# Substitutions in a minibinder against a DUF2383 domain-containing protein

The target was a DUF2383 domain-containing protein.

Target sequence: MAHTDTVELLRECDAGTKMAVASIAEVLDKVHDAKLKNLLTESKEQHEKLGNAAHSQLKTLGSNEKDPSRIAKSMSWMKTNWKLGMNDTDGTVADLMTDGCNMGVKSLNKYLNQYGGADNTAKGICKELIFAEDHLRMDLREYL

Starting binder: NFEELKDYIVYLPLYLAYSEDEDEPIEEFFDFIEEMKNATPEEKKAITDLFDKLEEEDFELFN

Co-folded model of the target and the binder:
Amino acid sequence: MAHTDTVELLRECDAGTKMAVASIAEVLDKVHDAKLKNLLTESKEQHEKLGNAAHSQLKTLGSNEKDPSRIAKSMSWMKTNWKLGMNDTDGTVADLMTDGCNMGVKSLNKYLNQYGGADNTAKGICKELIFAEDHLRMDLREYL
Amino acid sequence: NFEELKDYIVYLPLYLAYSEDEDEPIEEFFDFIEEMKNATPEEKKAITDLFDKLEEEDFELFN
């Protein structure tokens, strides 16, 4: 159903942006290179903007936003601190963020296909998010 | 002792997800990280692989 697909796609985009923002925020103060810190800060701001766009559309549709899993957030936090504890380098930050970008691109494309009946605004937000993830992944390559 | 470690890694995220203002488990985890710096490469890899496996299984959205 077009309305149901639109709502569900936006809910997944919203949850994904919240997870991305939290993940970036966790590593920002542990980044050594100023350029890498700027890249992550800009990506965090972009995810916030796209999340706000998804939230606004959900509100217009009379639907509630979706929070990311609290267990997933806690697991990500533990993995991040474990890996940085074992190897406190920008390479570790880039590795963690690259994994997140790859998982995000995979999930967003699956949702885009699953909710193919979604309206163009929702699909547009989702596609912008996929682009943001791919863009960040490419910028991270020199820090791996 | 590996089974106790696996249970710790599995249950701690649940505890952190549903417990607020519990600084002691967080401090214990950082103490665990410091202690494990002296572990064998095989033990470190086992823990790293466990985190990767558990995150993949619980993954709902892009990060």

All structures and binding outcomes here were computed, not measured.

## Helices 1 and 2, from target Arg70 to Trp82

The first trial was p.Ala17Gly/p.Tyr18Leu. Binder Ala17 lay against target Arg70 and Ile71, its backbone hydrogen-bonded to the arginine, and Tyr18 shared that isoleucine. The variant was predicted to bind less tightly than the starting design, which remained the running best. Gly17 added a backbone bond to target Ser74 but lost the packing, and Leu18 only grazed Arg70. Uncovering Ile71 at both positions probably cost more than the bond repaid.

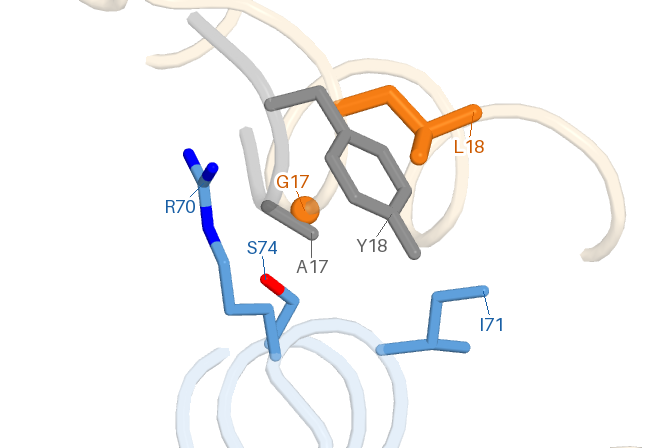
The p.Ala17Gly/p.Tyr18Leu sites, with old side chains gray, new ones orange, and target Arg70, Ile71 and Ser74 blue. Throughout, dashed lines are the polar contacts of just the one model drawn; some don't hold up in repeat predictions, and the text doesn't count them.

In p.Ile33Val/p.Met36Gln, both original residues touched target Trp82, and Ile33 also reached Asn81 and Gly85. The binder ended up with far worse predicted binding. It could not be placed reliably, so there were no new contacts to read, but a polar amide may have been a poor partner for the indole.

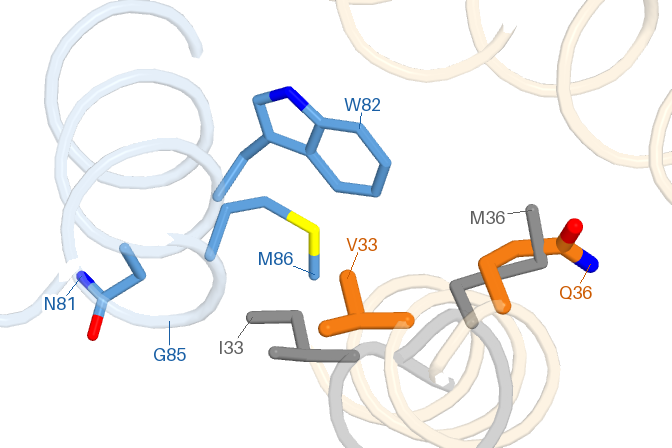
The p.Ile33Val/p.Met36Gln sites beside target Asn81, Trp82, Gly85 and Met86.

Next came p.Pro13Met/p.Ala17Gly/p.Asp23Ser. Binder Pro13 rested on target Ser74, Met75 and Met78, and Ala17 on Arg70 and Ile71, while Asp23 had no lasting partner. Predicted affinity improved, and all three substitutions were carried forward. Met13 kept proline's partners and added target Ile71, Gly17 bonded through its backbone to Ser74, and binder Tyr18 gained Arg70. Glycine may have been affordable here because Met13 and Tyr18 covered the isoleucine.

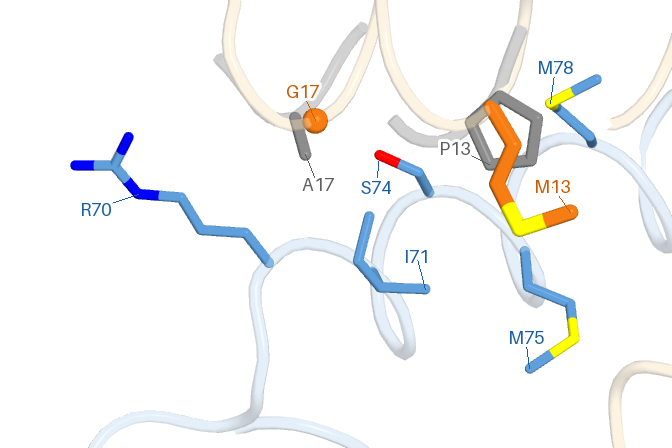
The p.Pro13Met/p.Ala17Gly sites along target Arg70, Ile71, Ser74, Met75 and Met78.

## The hydrophobic patch around target Met78 and Trp82

The trial p.Glu22Pro/p.Phe51Met changed a glutamate without stable target contacts and a ring seated against target Met78, Lys79 and Trp82. The modelled grip loosened sharply. Met51 touched target Met75 and Trp82, Pro22 met target Lys18 and Met19, and binder Phe30 and Ile33 left Asn81. This suggested a shifted pose, perhaps because proline altered helix 2.

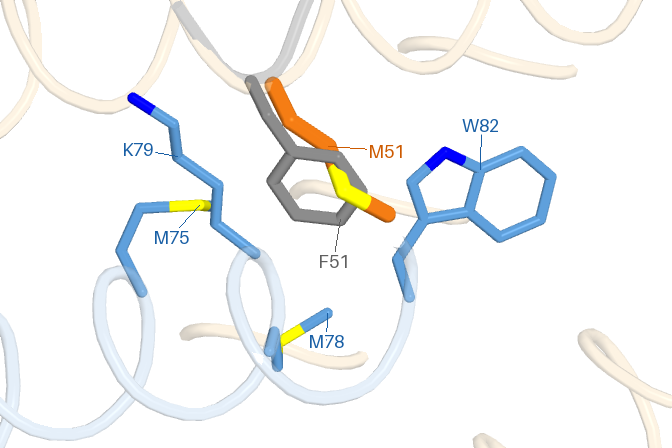
The p.Phe51Met site near target Met75, Met78, Lys79 and Trp82, with the old binder overlaid on the new pose.

Before p.Tyr18Arg/p.Phe29Trp/p.Met36Val/p.Asp58Gly, binder Tyr18 contacted target Arg70 and Ile71, Phe29 covered Trp77 and Met78, Met36 met Trp82, and Asp58 met Met75. The variant was expected to bind much less tightly than the running best. Arg18 scarcely reached the target and Gly58 lost contact. Trp29 and Val36 both touched target Trp82, but binder Phe32 and Ile33 no longer did, so the larger ring may have displaced its neighbours.

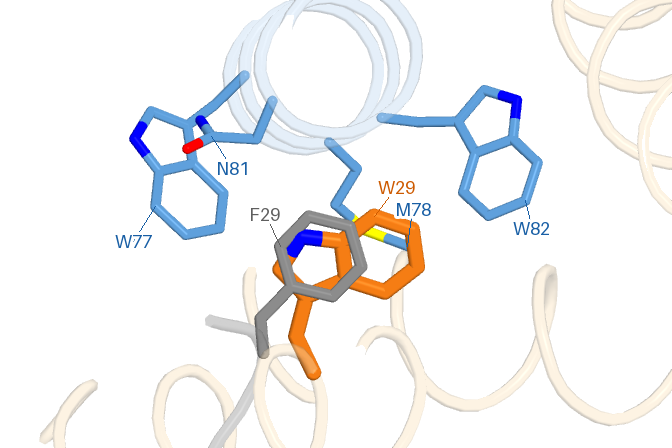
The p.Phe29Trp site among target Trp77, Met78, Asn81 and Trp82.

The substitutions p.Gly17Asn/p.Ile33Met/p.Phe59Ser replaced the glycine bonded to target Ser74, the isoleucine on Asn81 and Trp82, and the ring on Met103 and Ser107. Computed binding came out far worse. Met33 kept the same partners, and Asn17 engaged target Arg70 and Ile71, but binder Tyr18 lost both and Ser59 held nothing consistently. Crowding in helix 1 and the missing ring were both plausible causes.

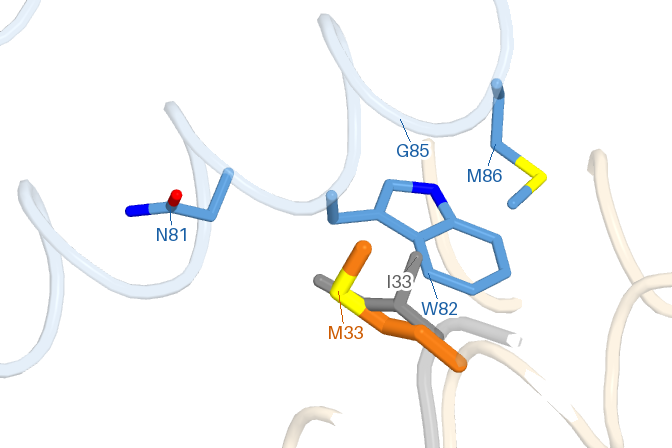
The p.Ile33Met site facing target Asn81, Trp82, Gly85 and Met86.

## Helix 3 and its neighbours, near target Met75 and Met103

In p.Phe51Leu/p.Leu54Phe/p.Phe59Gln, binder Phe51 had lain against target Met78, Lys79 and Trp82, Leu54 had brushed Met75, and Phe59 had covered Met103 and Ser107. Predicted affinity fell below that of the running best. Leu51 traded target Lys79 for Met75, which Phe54 also engaged, while Gln59 kept Met103 and hydrogen-bonded to Ser107. These reasonable-looking contacts did not explain the loss.

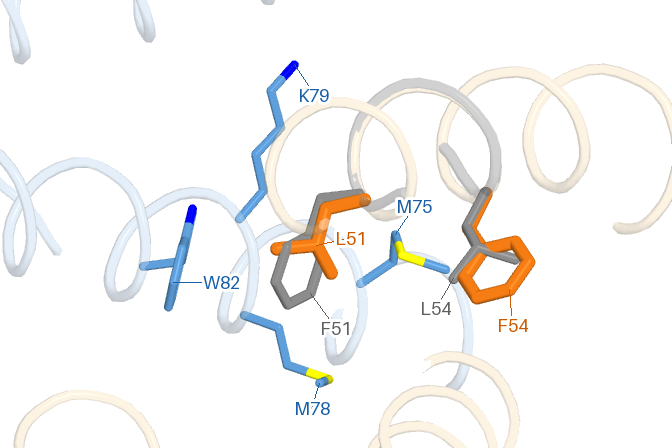
The p.Phe51Leu/p.Leu54Phe sites against target Met75, Met78, Lys79 and Trp82.

Then came p.Ile26Ala/p.Ile33Leu/p.Phe51Tyr/p.Glu55Asn. Binder Ile26 touched target Trp77, Ile33 and Phe51 shared Trp82, and Glu55 formed a salt bridge with Lys79 while touching Met75 and Met103. The predicted grip slackened greatly. No dependable pose emerged; lost cover on the target's Trp77 or a hydroxyl forced into the hydrophobic patch could have contributed.

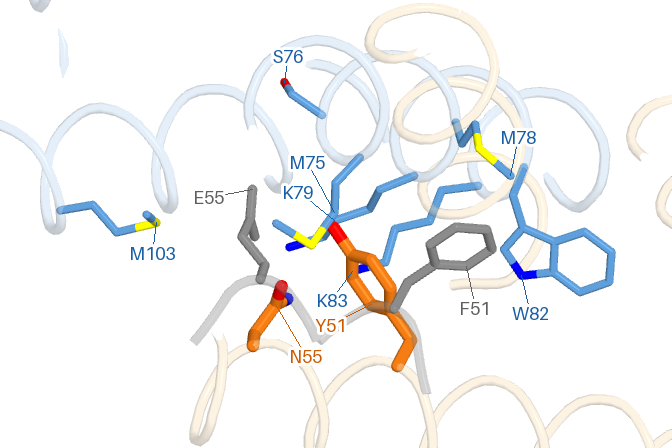
The p.Phe51Tyr/p.Glu55Asn sites overlaid on the earlier pose, near target Met75, Lys79 and Trp82.

With p.Ile9His/p.Leu14Val/p.Phe32Leu/p.Phe59Tyr, the first two positions had only skimmed target Met78 and Ile71, respectively, whereas Phe32 leaned on Trp82 and Phe59 on Met103 and Ser107. This variant was predicted to bind far less tightly. Its placement was uncertain, and no single substitution could be blamed.

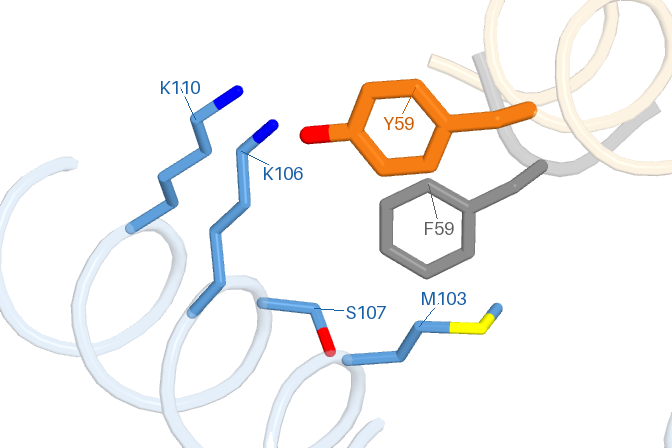
The p.Phe59Tyr site overlaid on the earlier pose, near target Met103, Lys106, Ser107 and Lys110.

The trial p.Ile33Val/p.Phe51Met/p.Glu55Asn/p.Asp58Ala altered two residues on target Trp82, a salt bridge to Lys79, and the aspartate against Met75. The binder ended up with better predicted binding and became the running best. Val33 kept target Trp82, Met51 added Met75 to the ring's former partners, and Ala58 stayed on Met75. Asn55 gave up the salt bridge but hydrogen-bonded to the backbone of target Ser76. Removing two carboxylates from beside a methionine may have helped. Val33, Met51 and Asn55 had each appeared in a heavy predicted loss, so their effects apparently depended on the accompanying substitutions.

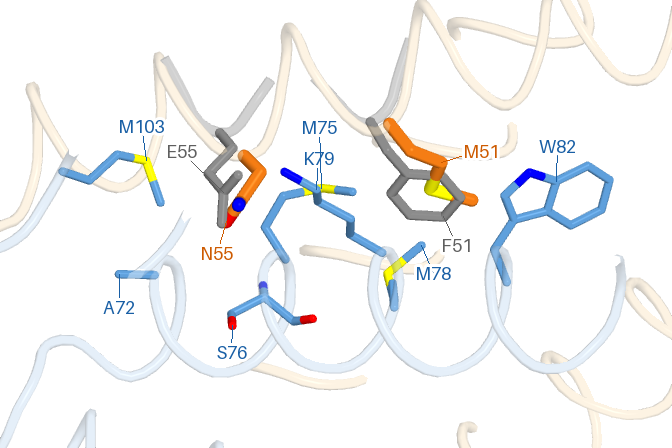
The p.Phe51Met/p.Glu55Asn sites beside target Met75, Ser76, Lys79 and Trp82.

On that background, p.Leu14Arg/p.Phe59Gln replaced a leucine just reaching target Ile71 and the ring on Met103 and Ser107. The computed grip weakened severely, leaving no trustworthy pose. Every variant lacking binder Phe59 had lost ground, suggesting that the ring mattered, although a new charge near the target's Ile71 could also have hurt.

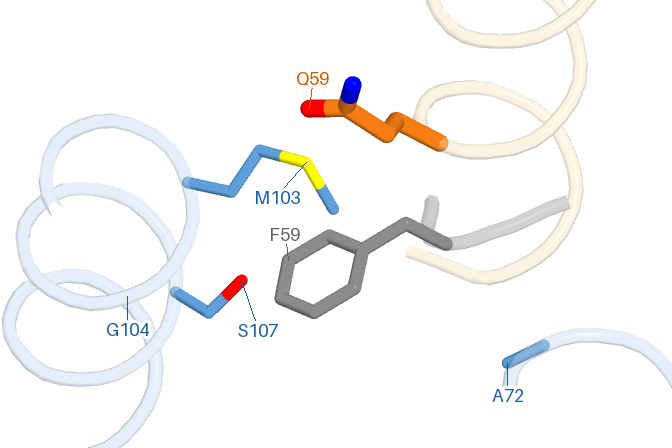
The p.Phe59Gln site with target Ala72, Met103, Gly104 and Ser107.

Before p.Met13Asn/p.Gly17Ala/p.Asn55His, binder Met13 touched target Ile71 and Met75, Gly17 bonded to Ser74, and Asn55 bonded to Ser76 between Met75 and Lys79. The variant was expected to bind about as well as the running best, which was kept. Asn13 hydrogen-bonded to target Ser74 and the Met75 backbone, Ala17 settled against Arg70 and Ile71, and His55 bonded to Lys79 and reached Met103. The new interactions seemingly balanced those surrendered.

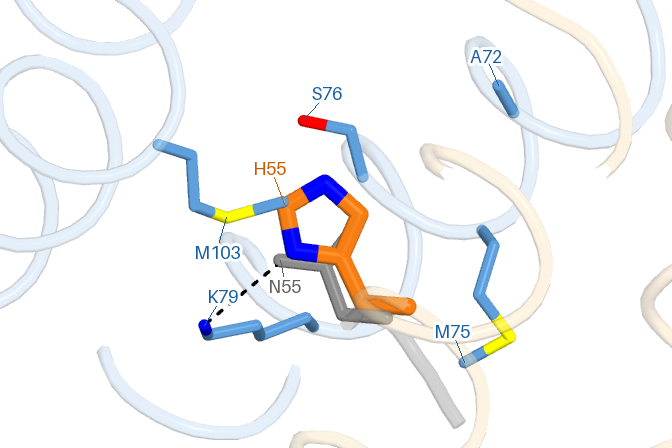
The p.Asn55His site among target Met75, Ser76, Lys79 and Met103.

## Around target Trp77 and Ile71

In p.Phe30Met/p.Lys37Leu, binder Phe30 had rested on target Trp77 and Asn81, and Lys37 had lightly contacted Gly85 and Met86. Modelled binding ended up much worse. Without a reliable pose, the loss of aromatic packing against the tryptophan was only a possible explanation.

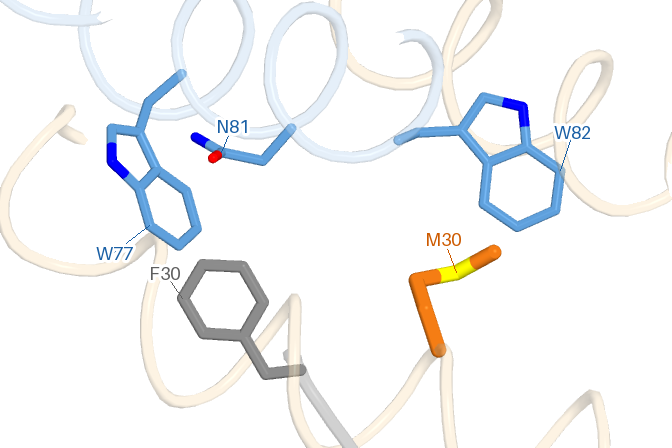
The p.Phe30Met site overlaid on the earlier pose, beside target Trp77, Asn81 and Trp82.

The set p.Leu16Lys/p.Met36Phe/p.Met51Gln/p.Phe62Leu involved all three helices. Binder Leu16 contacted target Trp77 and Met78, Met36 met Trp82, Met51 spanned Met75 to Trp82, and Phe62 covered Ser69 and Ile71. Predicted affinity dropped steeply, and the complex could not be modelled with confidence. Putting a charge and an amide against the hydrophobic patch probably carried a desolvation cost.

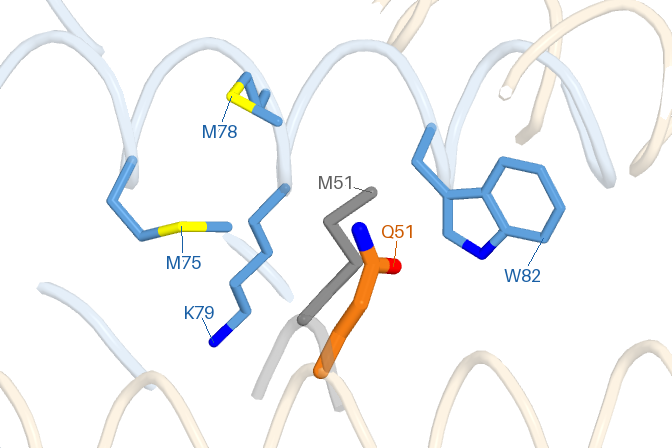
The p.Met51Gln site overlaid on the earlier pose, against target Met75, Met78, Lys79 and Trp82.

The pair p.Leu16Met/p.Ala58Ile changed the leucine on target Trp77 and Met78 and the alanine on Met75. The predicted grip tightened, and both substitutions were kept. Met16 added target Ser74, and Ile58 added Ile71 and Ala72, although binder Met51 left Met75. Longer nonpolar side chains likely filled the surface better, but neither was tested alone.

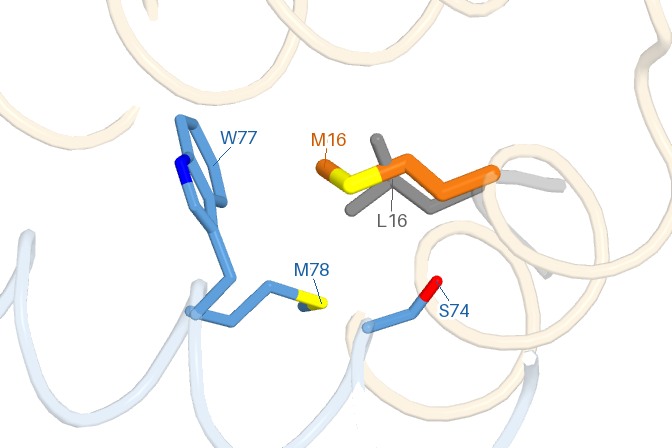
The p.Leu16Met site beside target Ser74, Trp77 and Met78.

In p.Met13Ser/p.Met16Leu, binder Met13 had bridged target Ile71 and Met75, and Met16 had lain across Ser74, Trp77 and Met78. The variant was predicted to bind far less tightly than the running best. Leu16 kept those partners, while Ser13 held only target Met75, though binder Leu14 picked up Ile71. Since Leu16 had served in earlier designs, serine was the likelier cause, offering neither methionine's reach nor the hydrogen bonds asparagine had made.

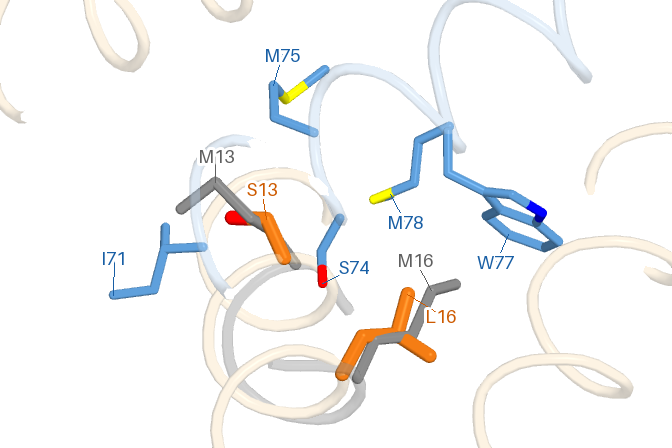
The p.Met13Ser/p.Met16Leu sites along target Ile71, Ser74, Met75, Trp77 and Met78.

## The whole interface

The best design carried p.Pro13Met/p.Leu16Met/p.Ala17Gly/p.Asp23Ser/p.Ile33Val/p.Phe51Met/p.Glu55Asn/p.Asp58Ile. It had a confidently modelled interface and was predicted to bind far better than the start.

Its sequence: NFEELKDYIVYLMLYMGYSEDESEPIEEFFDFVEEMKNATPEEKKAITDLMDKLNEEIFELFN

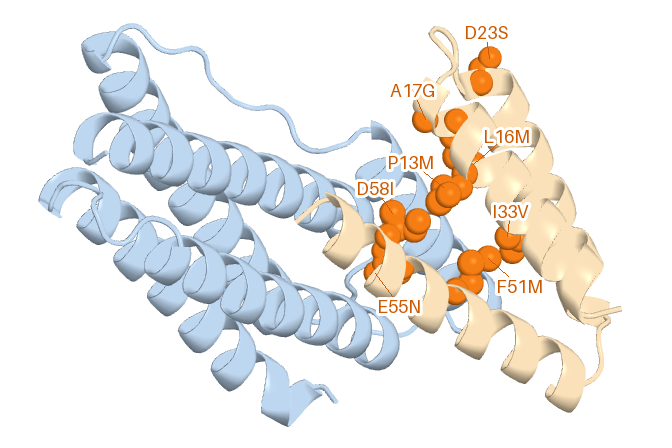
The final complex, with the target pale blue, the binder pale orange and substituted side chains as orange spheres.

The predictions favored continuous nonpolar cover of the target from Ile71 to Trp82. Binder Met13, Tyr18, Ile58 and Phe62 gathered around target Ile71; Met16, Ile26, Phe29 and Phe30 covered target Trp77; and Phe29, Phe32, Val33, Met36, Ile47 and Met51 surrounded target Trp82. Polar groups fitted where they had partners: binder Thr48 with target Trp82, Asp52 with Lys79 and Lys83, and Asn55 with the Ser76 backbone.

On the binder, they leaned toward methionine at 16 and 51, methionine or a hydrogen-bonding asparagine at 13, glycine or alanine at 17, a branched hydrophobe at 58, and phenylalanine at 59 against target Met103. They disfavored variants with serine at 13, charge at 14, 16 or 18, polar groups at 36 or 51, or replacements for the phenylalanines of helix 2 that faced the target. Because substitutions always came in groups, each of these preferences remained an inference.